Minibinder mutations on a virulence factor domain-containing protein

The target is a virulence factor domain-containing protein from Chloroflexota, possibly one domain of a longer chain. The binder is a 75-residue minibinder made of short helices. Every structure and every outcome below is computed by a prediction model; none is measured in an assay, so whether any of these designs really binds is unknown.

Target sequence: MTINIRIMYWKEIPLQVEGVEGSNRNSFTLDSRFQEAADAIAMFDGSYGSDAYLDGFQWKEHGTFEGDLDTVVNLKLKEINERMPENFVSILRDLIKKNKRNPSPGSIDYLWNENG

Starting design: MSERIERLFRKFVELLERIDAIPDSEEFEEFFENLKESGYSDEEAAKIILEYLKNYVKKDFDFLLRRALFYILSQ

The predicted pose of the binder on its target:
């Protein structure tokens, strides 16, 4: 069965994974450290408490996968939760300081998505 | 002063529509206006609708609702 995966981001930080199969959909929140990272970065880049914070939330299509809806979604959750480096917030802060930050969804996916 | 709460509330329900959490943000903007016409303040109207939304959206958007309560009502 074909499962479409999209990922909810705050700017470049993933927060949730949703799988869609026809009219069926399941979504799950990543580990709490991801939302905590978004808040820390929002404080660091000055967007917390402003319209820019709300503007940062968006879905991005990730890809299609064959399998059972719940299995595919849970495998993606496990992949992101386990592979995102523990120090990814420090990596982001360094990118911001060097003016090399790309705040778009997907721009730091290379940190967890080894592919391929 | 209440202009900021109304603007943030409108922006929040438009976000919910944009991310597919609700089908129509204009219904909630109209709901807000109707509460205001009934004598509720901007803060009261926002609280009422945000509480209603907790039962309306899927629990996977609960983190957004918590952030909305913080950002809208602390302004």
């Amino acid at each position: 069965m074909t499962i479409n995966i999209r990922i909810m981001y705050w700017k470049e930080i993933p927060l949730q994974v949703e799988g869609v199969e026809g009219s069926n959909r399941n979504s799950f929140t990543l580990d709490s450290r991801f939302q905590e990272a978004a808040d820390a970065i929002a404080m660091f880049d000055g967007s917390y408490g402003s319209d820019a914070y709300l503007d940062g939330f968006q879905w991005k299509e990730h890809g299609t996968f064959e399998g059972d809806l719940d299995t595919v979604v849970n495998l993606k959750l496990k992949e992101i939760n386990e592979r995102m480096p523990e120090n990814f917030v420090s990596i982001l802060r360094d990118l911001i300081k060097k003016n090399k930050r790309n705040p778009s969804p997907g721009s730091i996916d290379y940190l967890w998505n080894e592919n391929g | 002063m209440s202009e900021r709460i109304e603007r943030l509330f409108r922006k929040f329900v438009e976000l919910l529509e944009r991310i597919d959490a609700i089908p129509d943000s204009e219904e909630f903007e109209e709901f807000f206006e109707n509460l205001k016409e009934s004598g509720y303040s901007d803060e009261e109207a926002a609280k009422i609708i945000l509480e209603y939304l907790k039962n309306y959206v899927k629990k996977d958007f609960d983190f957004l609702l918590r952030r909305a309560l913080f950002y809208i009502l602390s302004q």

In the computed complex, the binder's first and last helices do most of the touching. From the first helix, R7 and K11 form salt bridges with the target's acids D51 and D55, F12 and L15 rest against L54, and I19 reaches M8 and W59. R18 hydrogen-bonds to the backbone of F57. In the loop that follows, D20 pairs with the target's R6. From the last helix, D60 meets Q16 and S27, F61 lies on W59, F63 and L64 cover F57, R67 pairs with D39, and Y71 sits by G49 and Y53. Each mutant below is compared with the parent sequence, meaning the best design so far. Try to guess each answer before reading it.

Is the D60H mutant, changed near the start of the last helix, a poorer binder of the target than the parent sequence?
Prediction: Yes, a far poorer binder, so the starting design remains the parent sequence. D60 hydrogen-bonds to the target's S27, and its backbone does the same with Q16. With H60 the model finds no placement it trusts. Histidine is bulkier and lacks aspartate's full negative charge, which may be why it fits poorly beside these polar residues.

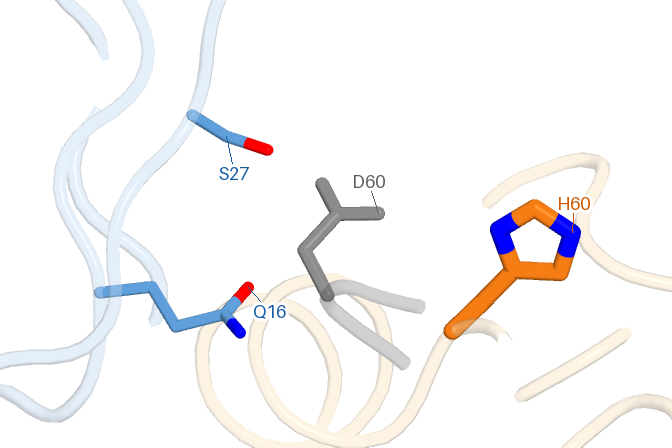
Close-up of D60H, with the old side chain in gray, the new one in orange and the target's Q16 and S27 in blue. The close-ups each come from a single predicted structure, whose polar contacts are dashed; the text counts only contacts that most of the models share.

I hope you don't mind my asking, but does L64E, in the last helix, reduce how well the binder is predicted to hold onto the target?
Prediction: Yes, the hold is reduced, and the parent sequence stays as it is. L64 packs against the target's F57, a greasy contact between two nonpolar side chains. E64 has no reliably modelled position. A likely reason is that a charged group gains little from facing an aromatic ring.

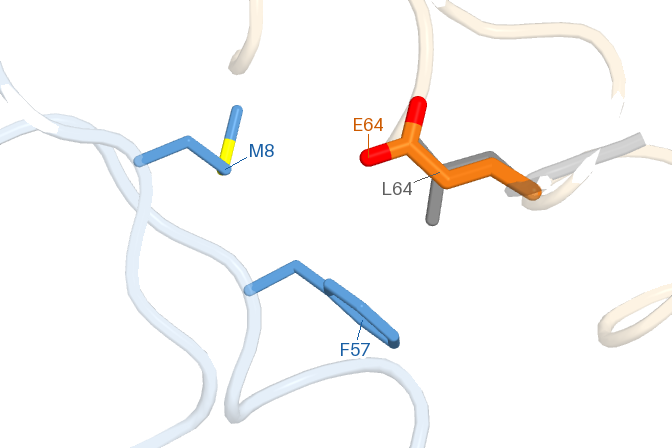
Close-up of L64E, with the target's M8 and F57 drawn.

Compare the mutant carrying S25A, in the second helix, and F61K, in the last helix, with the parent sequence: which is expected to bind more tightly?
Prediction: The mutant does, by a clear margin, and both mutations are carried forward. Residue 25 has no steady contact with the target before or after. F61 lies on W59, whereas K61 leaves that ring and both packs on and hydrogen-bonds to Q16. Elsewhere, the binder's K11 now pairs with D51. Lysine probably suits the polar Q16 better than phenylalanine would, but the two mutations are not tested apart, so neither can claim the gain.

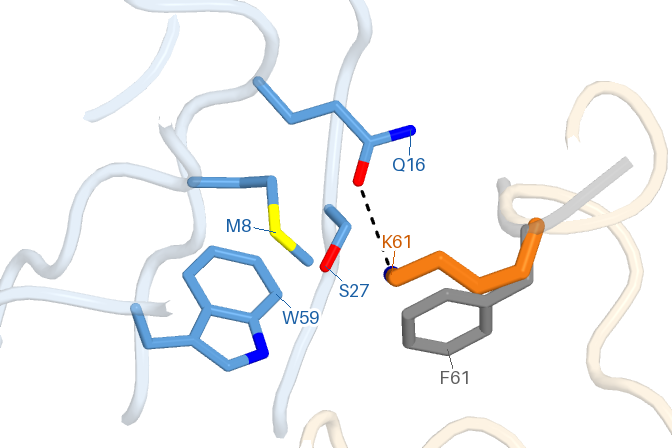
Close-up of F61K, with the target's M8, Q16, S27 and W59 drawn.

Tell me if D20Q, in the loop after the first helix, compromises predicted binding.
Prediction: Yes, binding is compromised, and D20 is kept. The aspartate forms a salt bridge with the target's R6. Q20 still reaches R6, but only through a hydrogen bond. Glutamine is polar yet uncharged, so the loss of charge pairing is the probable cost.

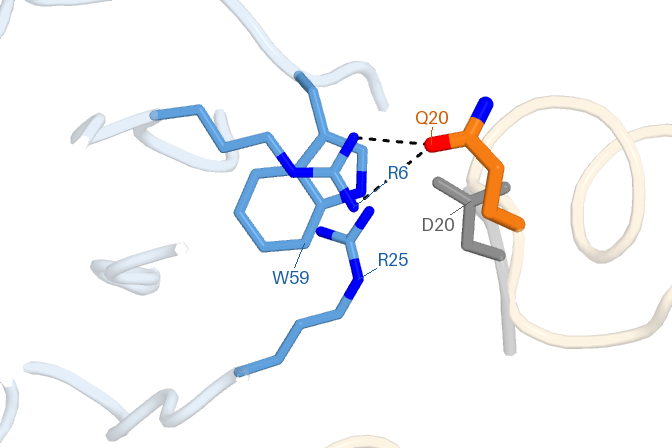
Close-up of D20Q, with the target's R6, R25 and W59 drawn.

Is the mutant with R18W, in the first helix, and L64V, in the last, a poorer binder than the parent sequence?
Prediction: Yes, a far poorer binder, and neither mutation is kept. R18 hydrogen-bonds to the backbone of the target's F57, while L64 packs on the same residue. Neither W18 nor V64 is placed with confidence. Tryptophan is large and valine is smaller than leucine, so both may disturb the fit around F57, but the pair cannot be untangled here.

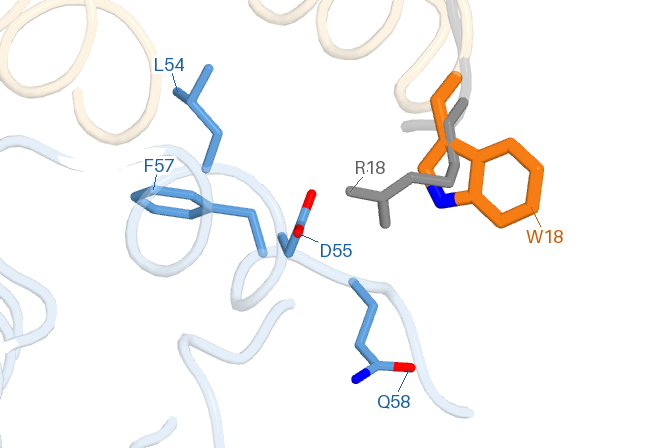
Close-up of R18W, with the target's L54, D55, F57 and Q58 drawn.

Does K11Q, in the middle of the first helix, reduce how well the binder is predicted to hold on, if I may ask?
Prediction: Yes, the hold is greatly reduced, and K11 stays. In the parent sequence this lysine packs on D51 and forms a salt bridge with it. Q11 settles into no dependable position. Glutamine carries no charge to offer the target's acids, which is the simplest explanation.

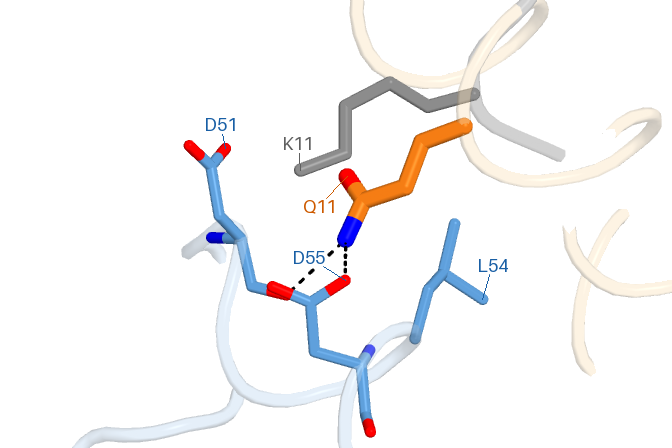
Close-up of K11Q, with the target's D51, L54 and D55 drawn.

Put the mutant with R18L and I19A, neighbors at the end of the first helix, beside the parent sequence: which is predicted to bind the target more tightly?
Prediction: The parent sequence does, by a wide margin, so both residues are kept. R18 holds the backbone of F57, while I19 packs on M8 and its backbone hydrogen-bonds to W59. The model is unsure where either replacement goes. Leucine cannot form the arginine's hydrogen bond and alanine fills far less space than isoleucine; either loss, or both, could be responsible.

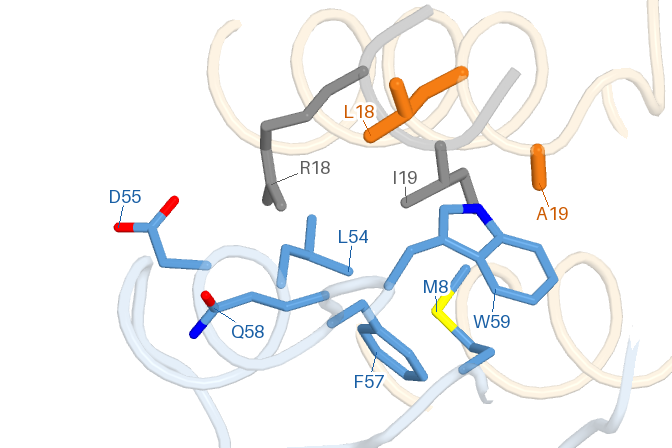
Close-up of R18L and I19A, with the target's M8, L54, D55, F57, Q58 and W59 drawn.

Tell me if K11D, which reverses the charge in the middle of the first helix, compromises predicted binding.
Prediction: Yes, severely, and the lysine is retained. K11 is attracted to D51, with D55 close by. D11 has no trustworthy placement. Here the likely trouble is repulsion, since a negative side chain is put among the target's negative ones.

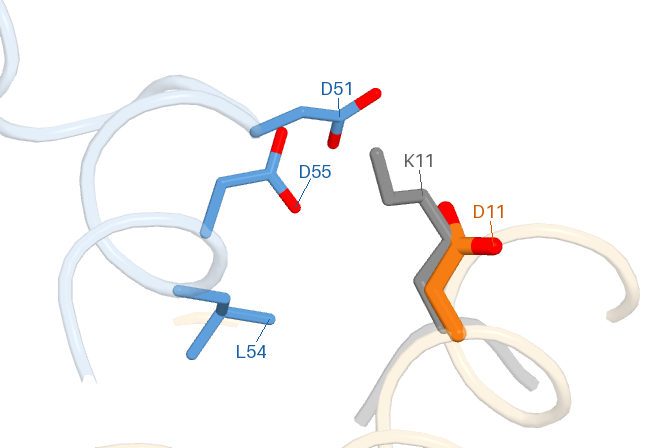
Close-up of K11D, with the target's D51, L54 and D55 drawn.

Is the R7N mutant, altered one turn before K11, a poorer binder of the target than the parent sequence?
Prediction: Yes, a poorer binder, and R7 remains. The arginine's salt bridge with D51 disappears, and N7 makes no steady contact of its own. Y71, in the last helix, gains a hydrogen bond to the backbone of G49, but this does not appear to make up the difference. Asparagine is shorter and uncharged, which fits the loss.

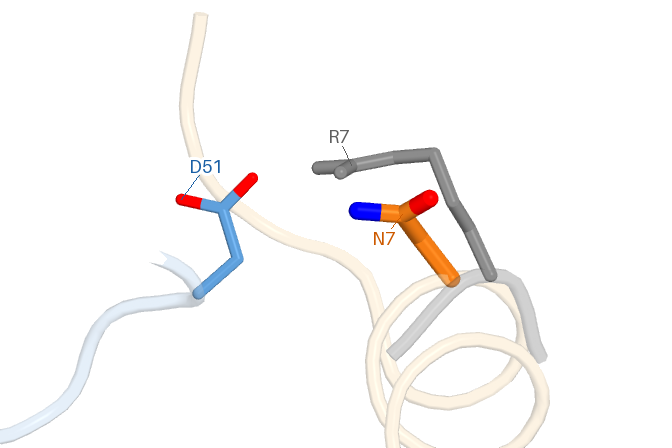
Close-up of R7N, with the target's D51 drawn.

Does Y71M, near the end of the last helix, weaken the binder's predicted hold on the target?
Prediction: No, the hold becomes clearly firmer, and M71 joins the parent sequence. Y71 packs on G49, Y53 and L54. M71 keeps all three and adds S50, although K11 loses its salt bridge with D51 in this model. Methionine is nonpolar and has no ring, which may let it suit this mixed patch better than tyrosine does.

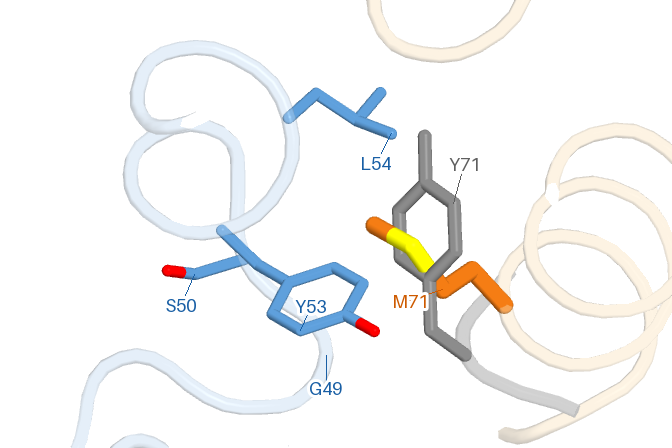
Close-up of Y71M, with the target's G49, S50, Y53 and L54 drawn.

Compare the mutant with R7Y, in the first helix, and D60L, in the last, with the parent sequence: which is predicted to bind more tightly?
Prediction: The parent sequence, by a large margin, so R7 and D60 both stay. R7 packs on D51 and pairs with its charge, while D60 hydrogen-bonds to S27 and, through its backbone, to Q16. Neither new side chain has a confident position. Both mutations remove a charge from a polar setting, a plausible cause, though the result cannot be divided between them.

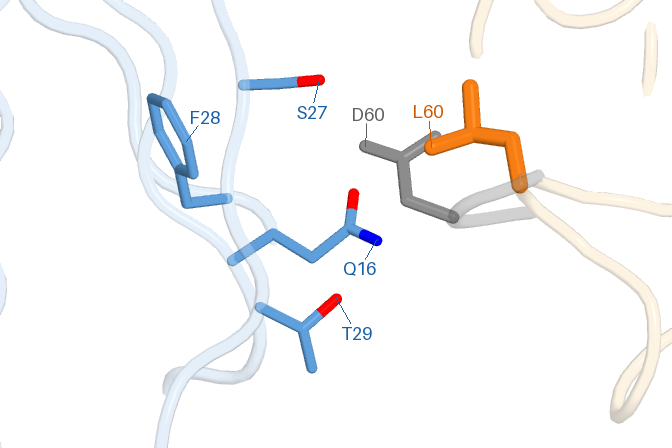
Close-up of D60L, with the target's Q16, S27, F28 and T29 drawn.

Is predicted binding compromised by K11M, which swaps the first helix's central lysine for a nonpolar side chain?
Prediction: Yes, binding is compromised, and K11 is kept again. In the current parent sequence, K11 packs on D51 and forms its salt bridge with D55. M11 still packs on D51, but the salt bridge is gone. Contact alone seems not to replace the charge.

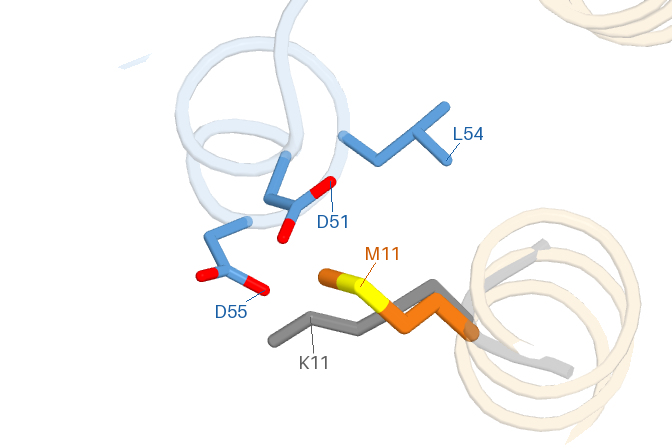
Close-up of K11M, with the target's D51, L54 and D55 drawn.

Is the mutant with R18M, in the first helix, and F63Y, in the last, a poorer binder than the parent sequence?
Prediction: Yes, a far poorer binder, and both mutations are dropped. M18 gives up the hydrogen bond to the backbone of F57 but packs on M8, F57 and W59. Y63 keeps Q35 and moves from F57 to T29. Nearby, F12 loses L54, while K11 and K61 gain polar contacts with D51 and S27. Tyrosine's added polar group may fit less well by F57, but the two mutations share the outcome.

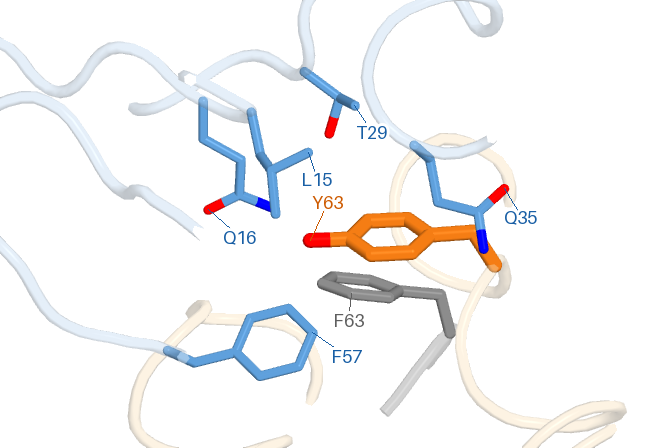
Close-up of F63Y, with the target's L15, Q16, T29, Q35 and F57 drawn.

I hope you'll allow the question: does R67K, in the last helix, reduce how well the binder is predicted to hold onto the target?
Prediction: No, the hold becomes clearly firmer, and K67 is carried forward. Both side chains pack on Q35 and Y53, form a salt bridge with D39 and hydrogen-bond to Y53. Lysine preserves the positive charge, which explains why the contacts survive, but nothing in them explains the improvement.

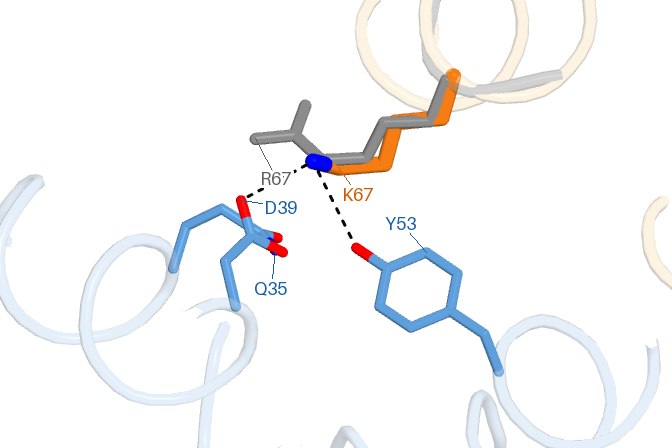
Close-up of R67K, with the target's Q35, D39 and Y53 drawn.

Of the L15A mutant, trimmed in the first helix, and the parent sequence, which is predicted to bind the target more tightly?
Prediction: The parent sequence does, by far, and L15 stays. The leucine packs on both L54 and F57. A15 keeps only a faint touch on L54. R18 and I19 pick up extra contacts with D55 and F57, apparently without compensating. Alanine is probably just too small to fill the space.

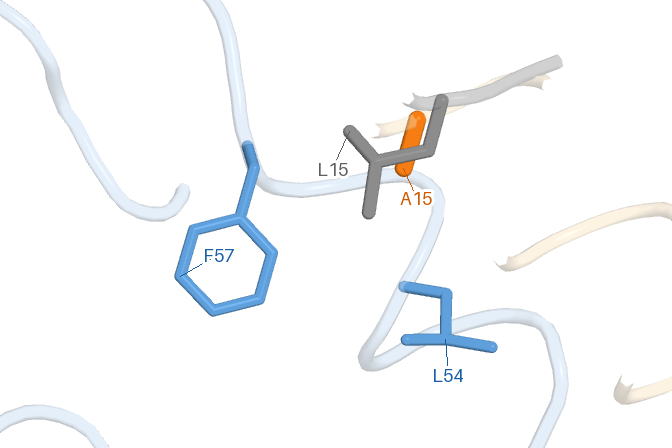
Close-up of L15A, with the target's L54 and F57 drawn.

Tell me if I5V and I19V, two small trims in the first helix, compromise predicted binding together.
Prediction: Yes, binding is compromised, and both isoleucines are kept. Residue 5 has no steady target contact in either version. V19 still packs on M8 and W59, and its backbone still hydrogen-bonds to W59. The listed contacts therefore do not explain the drop, and this mutant alone cannot say which mutation matters.

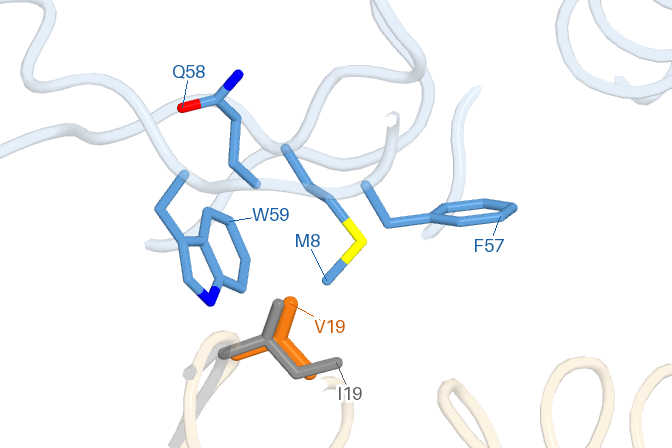
Close-up of I19V, from the mutant that also carries I5V, with the target's M8, F57, Q58 and W59 drawn.

Is the L64I mutant, in which one nonpolar side chain of the last helix replaces another of equal size, a poorer binder than the parent sequence?
Prediction: Yes, a far poorer binder, so L64 remains. Both leucine and isoleucine pack on F57, and the contacts give no reason for so large a loss. The two differ in where they branch, so shape may matter here, but that is only a guess.

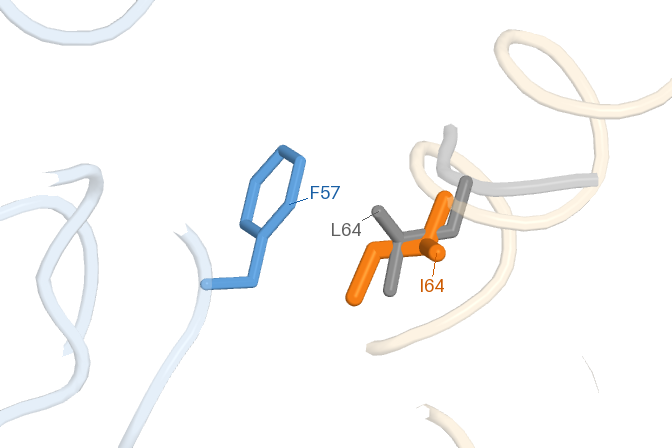
Close-up of L64I, with the target's F57 drawn.

Does I19V on its own, without any change at residue 5, loosen the binder's predicted hold?
Prediction: Yes, the hold is reduced, and I19 stays. V19 keeps M8, W59 and the backbone hydrogen bond, and even adds packing on F57. Valine is slightly smaller, so a less complete fill is possible, though the contacts do not show one. This mutation is enough by itself to bring a loss; what I5V contributes remains open.

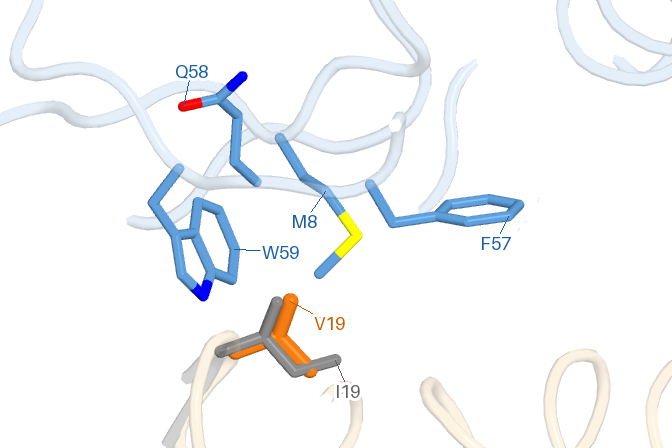
Close-up of I19V as a single mutation, with the target's M8, F57, Q58 and W59 drawn.

The best design overall is the parent sequence that now carries S25A, F61K, Y71M and R67K. It is predicted to be a far better binder than the starting design.

Final design: MSERIERLFRKFVELLERIDAIPDAEEFEEFFENLKESGYSDEEAAKIILEYLKNYVKKDKDFLLRKALFMILSQ

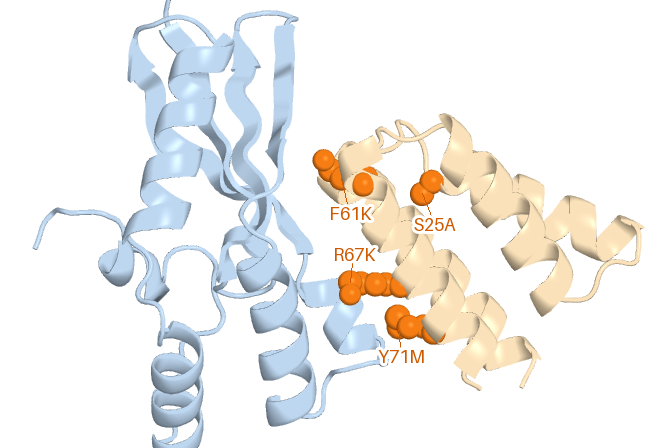
The whole final complex, with the target in pale blue, the binder in pale orange and the side chains that differ from the start as orange spheres.

What does this target want from a binder? The predictions favor matching its charges first. Its acids D51 and D55 call for positive side chains at binder positions 7 and 11: at 11, neutral, nonpolar and negative replacements all do worse, and at 7, asparagine does too. D39 is met by a positive residue at 67, where lysine is preferred to arginine for reasons the contacts do not reveal. The target's R6 favors a negative residue at 20.

Between these charges lies a nonpolar surface formed by M8, L54, F57 and W59. It favors leucine at 15 and 64 and isoleucine at 19, and even close relatives can cost binding: valine at 19 and isoleucine at 64 are both predicted to be worse. F12 also covers L54, but it is never varied. At 71, methionine is favored over tyrosine.

Near Q16 and S27, aspartate at 60 looks valuable, since histidine there is much worse. Lysine at 61 comes with a gain, though S25A arrives alongside it. Keeping R18 and F63 is the cautious choice, because they are changed only in company with other mutations. What to avoid is removing or reversing a paired charge, putting a charge against F57, or hollowing out the nonpolar center.